Scientist: The target is the single-stranded DNA-binding protein of Deltaproteobacteria bacterium HGW-Deltaproteobacteria-12: MNKVQLEGRLGRDPETKFTASATQITTVSLATSNDYKDKATGQYVKKPASWHSIVCFGDVAKALAEYRKGDIIHAEGKIQYEDWTDAEGKKRTGTKIICFSVELKTT

The starting nanobody, numbered sequentially, is: QVQLVESGGGLVQAGGSLRLSCAASGFPSRPRLMYWYRQAPGKEREWVAAIFIRDGRTEYADSVKGRFTISRDNAKNTVYLQMNSLKPEDTAVYYCYVDKGREYWGQGTQVTVSA

Predicted structure:
């Protein structure tokens, strides 16, 4: 099983393109919070967000294409890893979330 | 209420032209994309064209490139599909489509191309 659920805020307006085979692809960055409440002080502690690369295809891509920077969304999908060697010979790893569904959670 | 209303369909001979319109109303904010789809009898609905409303960028299915042109008139909240060099295989019900929080489909307009 390879399943991921994320709820977070879009970091930019989504980007949409169409492949030669007419498949729509929409991509965006999604920030998830790492903030927590300190048990000892009761104070809210801000932490740097985790950033996720979201990729949607087809009908899900159409839905995501209408969202905007700052929207809160729920995304479900799977993790996909990509490995490559850069021009300096350094090994690089990237991750994408291939979405099966997106839902807008705005107030 | 959100509405998508297509018009301009009809019967035309092969090689002819038609212009379809889709008037959009009731959206709280303007869609970023608007689409044309079509469905021939016994077939699945298929994508035809899309337009990015703000900058006017267009995309087409390979089967219609060079023959069909999607355009918009933002003052009227309307998109158009100019269909030239029509072929019998273009016979279908043509639908306007928007995805904005949910899927919105128009009622469709029939295009029939006779040999």
């Amino acid at each position: 099983m390879n399943k991921v659920q994320l709820e977070g805020r879009l970091g930019r307006d989504p980007e949409t393109k169409f492949t030669a085979s007419a498949t729509q692809i929409t991509t965006v960055s999604l920030a998830t919070s790492n903030d927590y409440k300190d048990k000892a002080t009761g104070q809210y502690v801000k932490k740097p967000a985790s950033w996720h690369s979201i990729v949607c295809f087809g009908d899900v891509a159409k839905a995501l294409a209408e969202y905007r920077k700052g929207d809160i969304i729920h995304a479900e999908g799977k993790i996909q890893y990509e490995d490559w060697t850069d021009a300096e010979g350094k090994k690089r790893t990237g991750t994408k979330i291939i979405c099966f569904s997106v839902e807008l959670k705005t107030t | 209420q959100v509405q998508l209303v297509e018009s301009g369909g009809g019967l035309v001979q092969a090689g002819g032209s038609l212009r379809l319109s889709c008037a959009a109303s009731g959206f709280p904010s303007r869609p970023r994309l608007m689409y044309w789809y079509r469905q021939a009898p016994g077939k699945e609905r298929e994508w035809v064209a899309a337009i990015f409303i703000r900058d006017g960028r267009t995309e087409y299915a390979d089967s219609v490139k060079g023959r069909f042109t999607i355009s918009r008139d933002n003052a009227k909240n309307t998109v158009y599909l100019q269909m030239n060099s029509l072929k019998p295989e273009d016979t279908a019900v043509y639908y306007c489509y928007v995805d904005k929080g949910r899927e919105y489909w128009g009622q469709g307009t029939q295009v029939t191309v006779s040999a």

Colleague: All structures and binding changes here are computed, and none is confirmed by measurement.

Scientist: The first round mutates the binder's arginine 32 to glutamate, in CDR1. Arg32 hydrogen-bonds to the backbone of the target's Ala65 and Tyr67, and rests against Glu66, which its own backbone bonds to. Which binds more strongly, variant or starting design?

Colleague: The starting design, by a wide predicted margin. The variant has no reliable pose. Glutamate probably cannot replace arginine as a hydrogen-bond donor, and it puts negative charge near the target's Glu66.

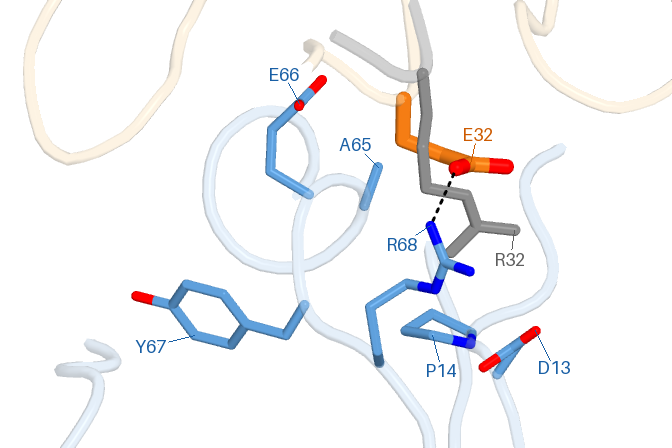
Arginine 32 to glutamate near the target's Ala65, Glu66 and Tyr67, with the old side chain gray, the new one orange and target residues blue. Each close-up shows one of several predicted models, with close polar atoms joined by dashes; the text goes by what most predictions agree on, which may be fewer bonds.

Scientist: If arginine 32 to lysine were the only difference, would binding stay the same?

Colleague: No, it is predicted to fall sharply, again without a trustworthy pose. Positive charge alone seems insufficient, perhaps because lysine lacks arginine's flat, hydrogen-bonding end.

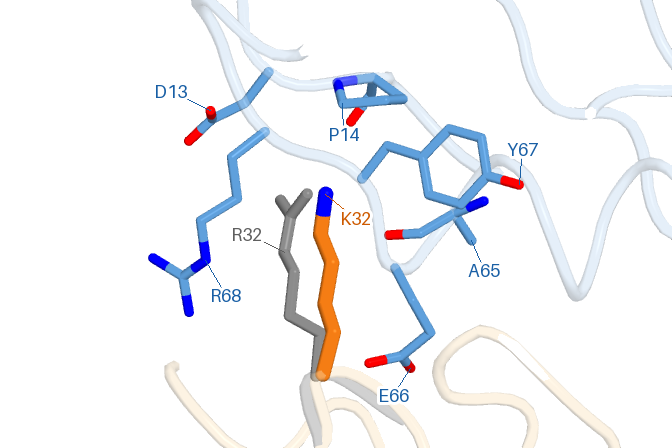
Arginine 32 to lysine, overlaid on the earlier pose near the target's Ala65, Glu66 and Tyr67.

Scientist: Is arginine 32 to histidine favourable or unfavourable?

Colleague: Favourable in the prediction, so His32 enters the baseline. It gives up the bonds to the target's Ala65 and Tyr67, keeps the Glu66 contacts, and both touches and hydrogen-bonds to Arg68. A flat, mostly neutral ring may suit a spot flanked by opposite charges.

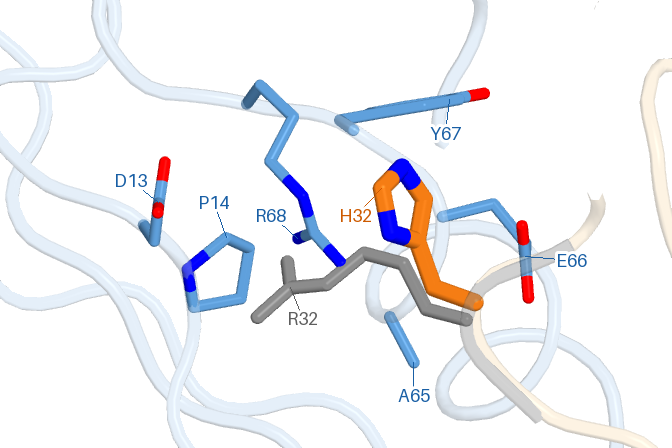
Arginine 32 to histidine, with the target's Glu66 and Arg68.

Scientist: Next door, the binder's Leu33 makes a backbone hydrogen bond to the target's Glu66. Would leucine 33 to tyrosine tighten or loosen the grip?

Colleague: It is expected to loosen it greatly, and no convincing pose emerges. The larger ring may be hard to fit where the two chains come so close.

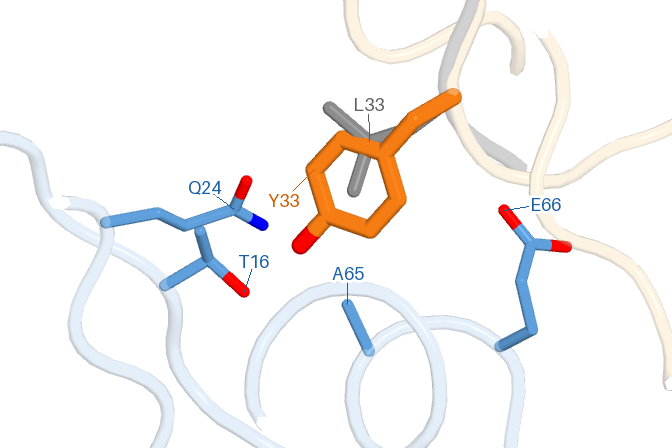
Leucine 33 to tyrosine, overlaid on the earlier pose near the target's Thr16, Ala65 and Glu66.

Scientist: Tyr35, also in CDR1, lies against the target's Phe18, Gln24 and Lys62 and hydrogen-bonds to Gln24. Suppose I order tyrosine 35 to isoleucine. Does it bind better or worse than the baseline?

Colleague: Worse; predicted binding drops. The nanobody sits differently, and Ile35 touches only Phe18. Isoleucine is shorter and has no hydroxyl, which probably costs it the hold on Gln24.

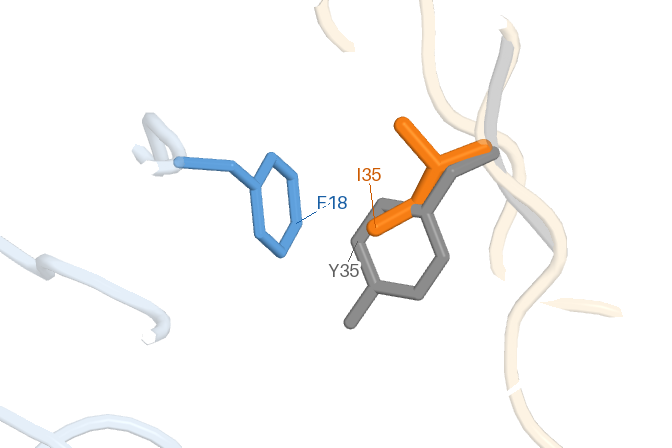
Tyrosine 35 to isoleucine beside the target's Phe18, with the old binder overlaid on the new pose.

Scientist: Pro31 in CDR1 only grazes the target's Glu66. How does proline 31 to tyrosine rank against the baseline?

Colleague: They look equivalent in the prediction, so Pro31 stays. Tyr31 also just brushes Glu66, and elsewhere the binder's Asp99 loses touch with the target's Ala63. The ring apparently finds little to hold.

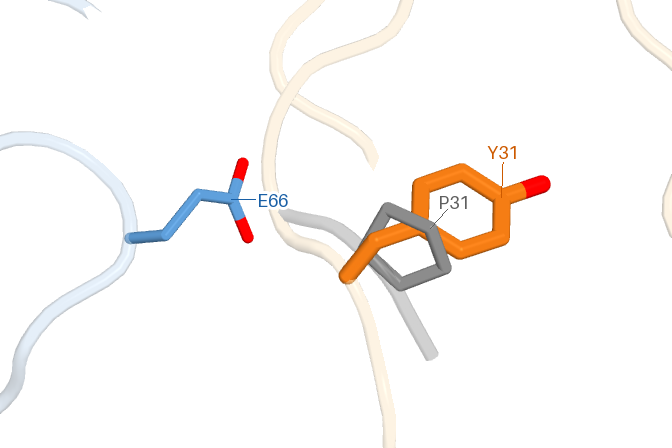
Proline 31 to tyrosine, with the target's Glu66.

Scientist: In CDR3, Asp99 sits against Lys62 and Ala63 on the target's helix. With aspartate 99 to tyrosine alone, would binding be unchanged?

Colleague: No, it is predicted to increase, and Tyr99 joins His32 in the baseline. It touches the same residues, but a broad ring probably covers the alanine's methyl group and the lysine's hydrocarbon stem better. It also removes an acid near the target's Asp59.

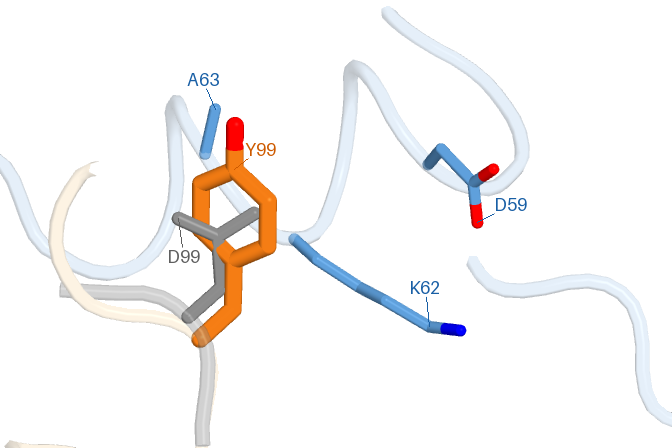
Aspartate 99 to tyrosine, with the target's Asp59, Lys62 and Ala63.

Scientist: In this baseline, the binder's Tyr35 contacts the target's Phe18 and Gln24, still with its hydrogen bond. Does tyrosine 35 to glutamine help or hurt?

Colleague: It hurts badly in the prediction, leaving no dependable pose. Glutamine can form hydrogen bonds, but likely cannot replace the ring's reach and its fit against Phe18.

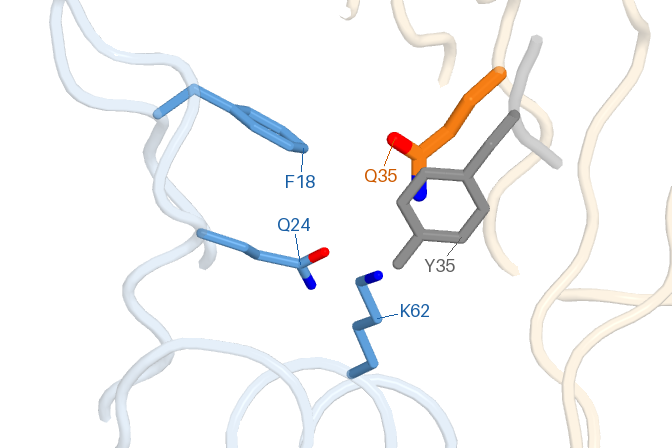
Tyrosine 35 to glutamine, with the target's Phe18, Gln24 and Lys62.

Scientist: Ala50 in CDR2 also touches the target's Phe18. Would alanine 50 to arginine make the grip tighter or looser?

Colleague: Much looser, by the modelling, and the variant cannot be placed with confidence. A long, charged chain probably crowds a nonpolar spot that a methyl group fills comfortably.

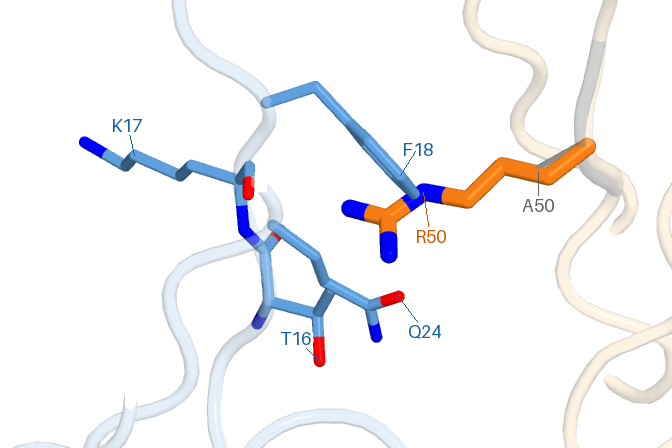
Alanine 50 to arginine, overlaid on the earlier pose near the target's Thr16, Phe18 and Gln24.

Scientist: The binder's Tyr99 covers the target's Lys62 and Ala63. If I order tyrosine 99 to isoleucine, should I expect better or worse binding?

Colleague: Worse, as predicted against the baseline. Ile99 keeps both neighbours, and the binder's Phe52 even gains contact with the target's Phe18, so the contacts don't explain the drop. A flat ring may simply fit better than a branched chain.

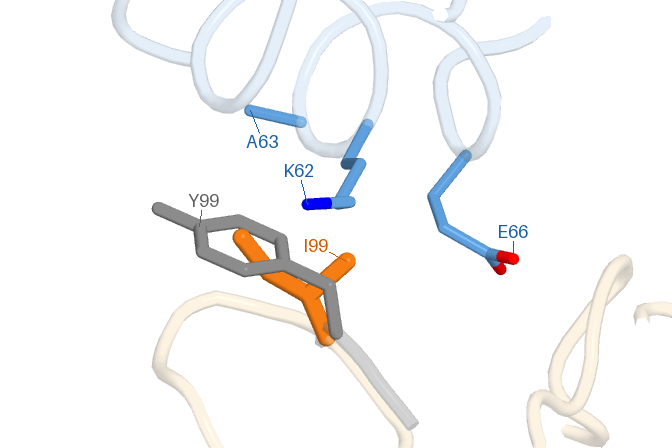
Tyrosine 99 to isoleucine, with the target's Lys62, Ala63 and Glu66.

Scientist: Tyr97, also in CDR3, leans on the target's Lys62. Rank tyrosine 97 to arginine against the baseline.

Colleague: The baseline is predicted to bind more strongly. Arg97 forms a salt bridge with the target's Asp59 and still touches Lys62, but now brings a positive charge close to that lysine. Repulsion and the lost ring plausibly outweigh the bridge.

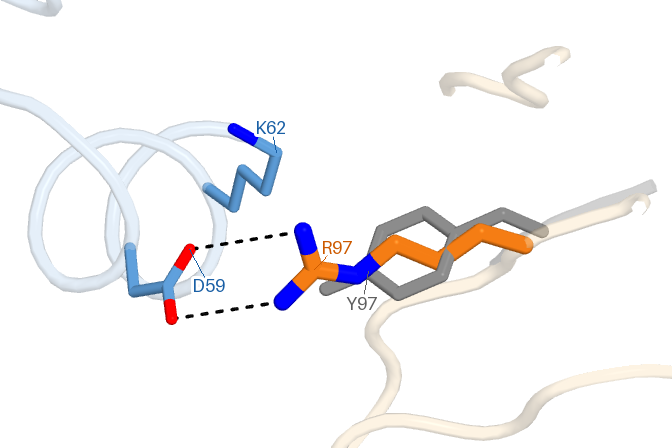
Tyrosine 97 to arginine, with the target's Asp59 and Lys62.

Scientist: Take tyrosine 35 to glycine, at the binder's contact with the target's Phe18 and Gln24. Would binding hold steady?

Colleague: No, the computed loss is large, with no credible pose. Without a side chain, both the packing and the hydrogen bond presumably disappear.

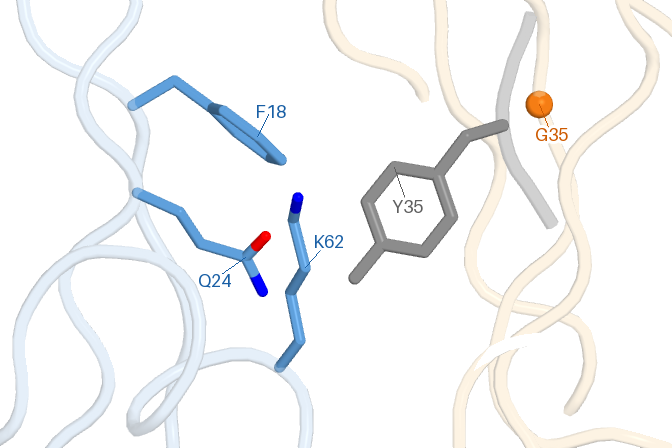
Tyrosine 35 to glycine, overlaid on the earlier pose near the target's Phe18, Gln24 and Lys62.

Scientist: What about leucine 33 to phenylalanine, where the binder's backbone bonds to the target's Glu66? Favourable or unfavourable?

Colleague: Strongly unfavourable in the prediction. Phe33 keeps that bond and adds contact with the target's Thr16 and Ala65, so the contacts alone don't account for it. Since tyrosine also fares badly, I suspect an aromatic ring is too bulky here.

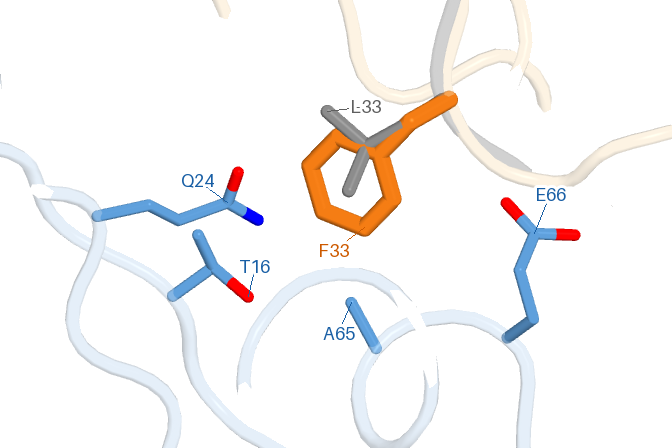
Leucine 33 to phenylalanine, with the target's Thr16, Ala65 and Glu66.

Scientist: Would tyrosine 99 to glutamate, where the binder's ring meets the target's Lys62 and Ala63, firm up or weaken the hold?

Colleague: It is expected to weaken it. Glu99 touches both residues but makes no salt bridge with the lysine. With aspartate and isoleucine also behind tyrosine, this patch seems to reward a broad ring over an opposite charge.

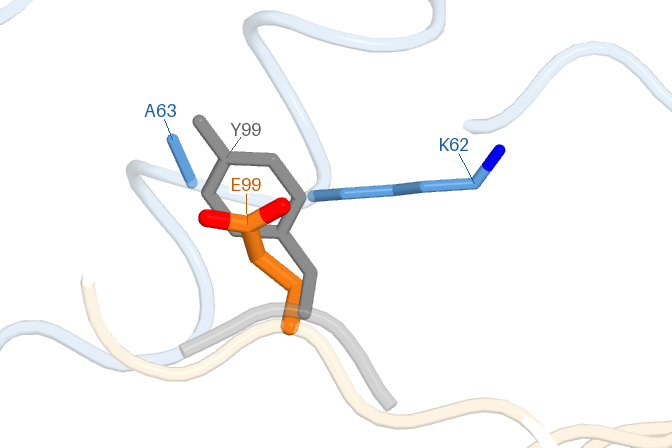
Tyrosine 99 to glutamate, with the target's Lys62 and Ala63.

Scientist: Say I order tyrosine 35 to serine, replacing the binder's ring beside the target's Phe18 and Gln24. Better or worse than the baseline?

Colleague: Far worse, by prediction, and no pose is convincing. Serine keeps a hydroxyl, but is probably too short to reach Gln24 or cover Phe18.

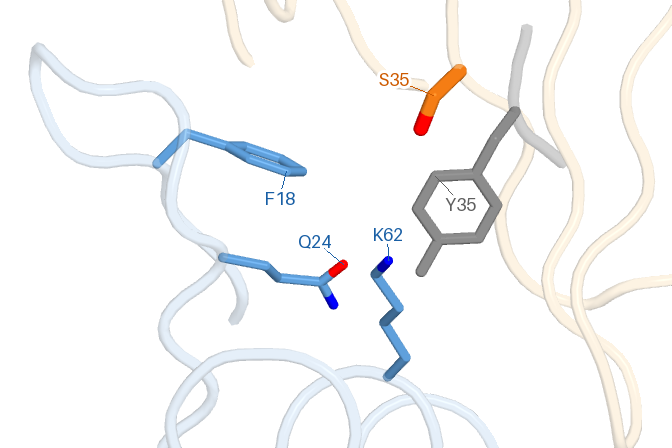
Tyrosine 35 to serine, with the target's Phe18, Gln24 and Lys62.

Scientist: And proline 31 to glutamate, where the binder skims the target's Glu66? Which is stronger, variant or baseline?

Colleague: The baseline, by a large computed margin; the variant finds no reliable pose. Tyrosine is tolerated here, so losing proline is an unlikely sole cause. Negative charge near Glu66 is the likelier problem.

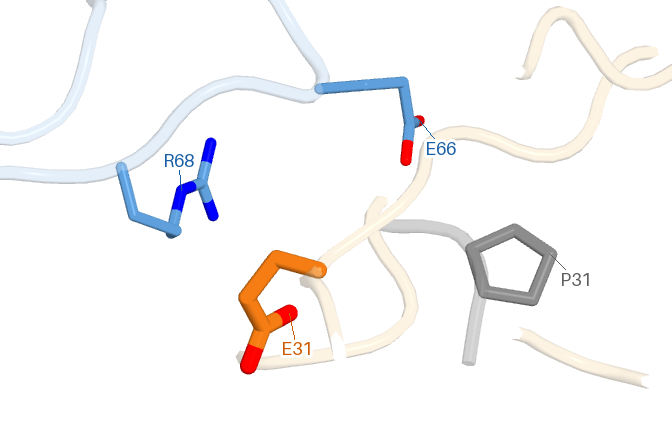
Proline 31 to glutamate, overlaid on the earlier pose near the target's Glu66 and Arg68.

Scientist: Which design comes out best overall?

Colleague: The one carrying arginine 32 to histidine and aspartate 99 to tyrosine. It is predicted to bind far better than the start, though its modelled interface is only moderately confident. Its sequence is: QVQLVESGGGLVQAGGSLRLSCAASGFPSRPHLMYWYRQAPGKEREWVAAIFIRDGRTEYADSVKGRFTISRDNAKNTVYLQMNSLKPEDTAVYYCYVYKGREYWGQGTQVTVSA

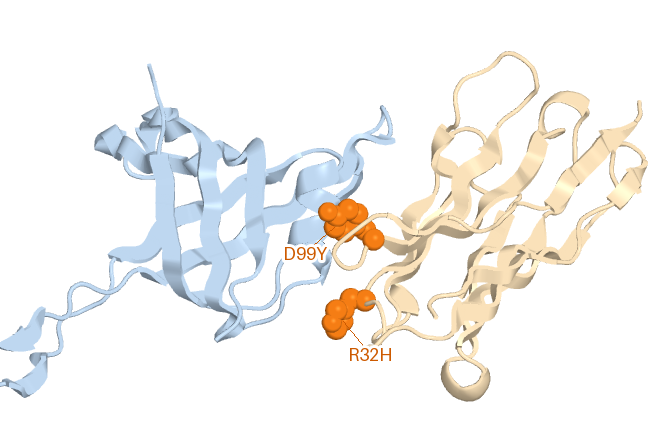
The whole final complex, with the target pale blue, the binder pale orange and the side chains that differ from the start as orange spheres.

Scientist: So what does this target want from a binder?

Colleague: The predictions favour aromatic and small nonpolar side chains around the target's Phe18. The binder's Tyr35 supplies both a ring and a hydrogen bond to Gln24, and every replacement tried does worse. Ala50 seems best kept small. The binder's Trp47 and Glu59 also touch Phe18, while Phe52 and Arg57 meet the target's Thr16, though these are untested.

Along the target's helix, the predictions favour tyrosines at binder positions 97 and 99 against Lys62, with Tyr99 also covering Ala63. Histidine is preferred at 32, between the target's Glu66 and Arg68, and leucine at 33. The binder's Tyr37 hydrogen-bonds to Lys62 and its Lys100 forms a salt bridge with Glu66, both also untested.

They disfavour acids at binder positions 31, 32 and 99, lysine at 32, aromatic rings at 33, and arginine at 50 or 97. On this surface, a well-fitting shape appears to matter more than an added charge pair.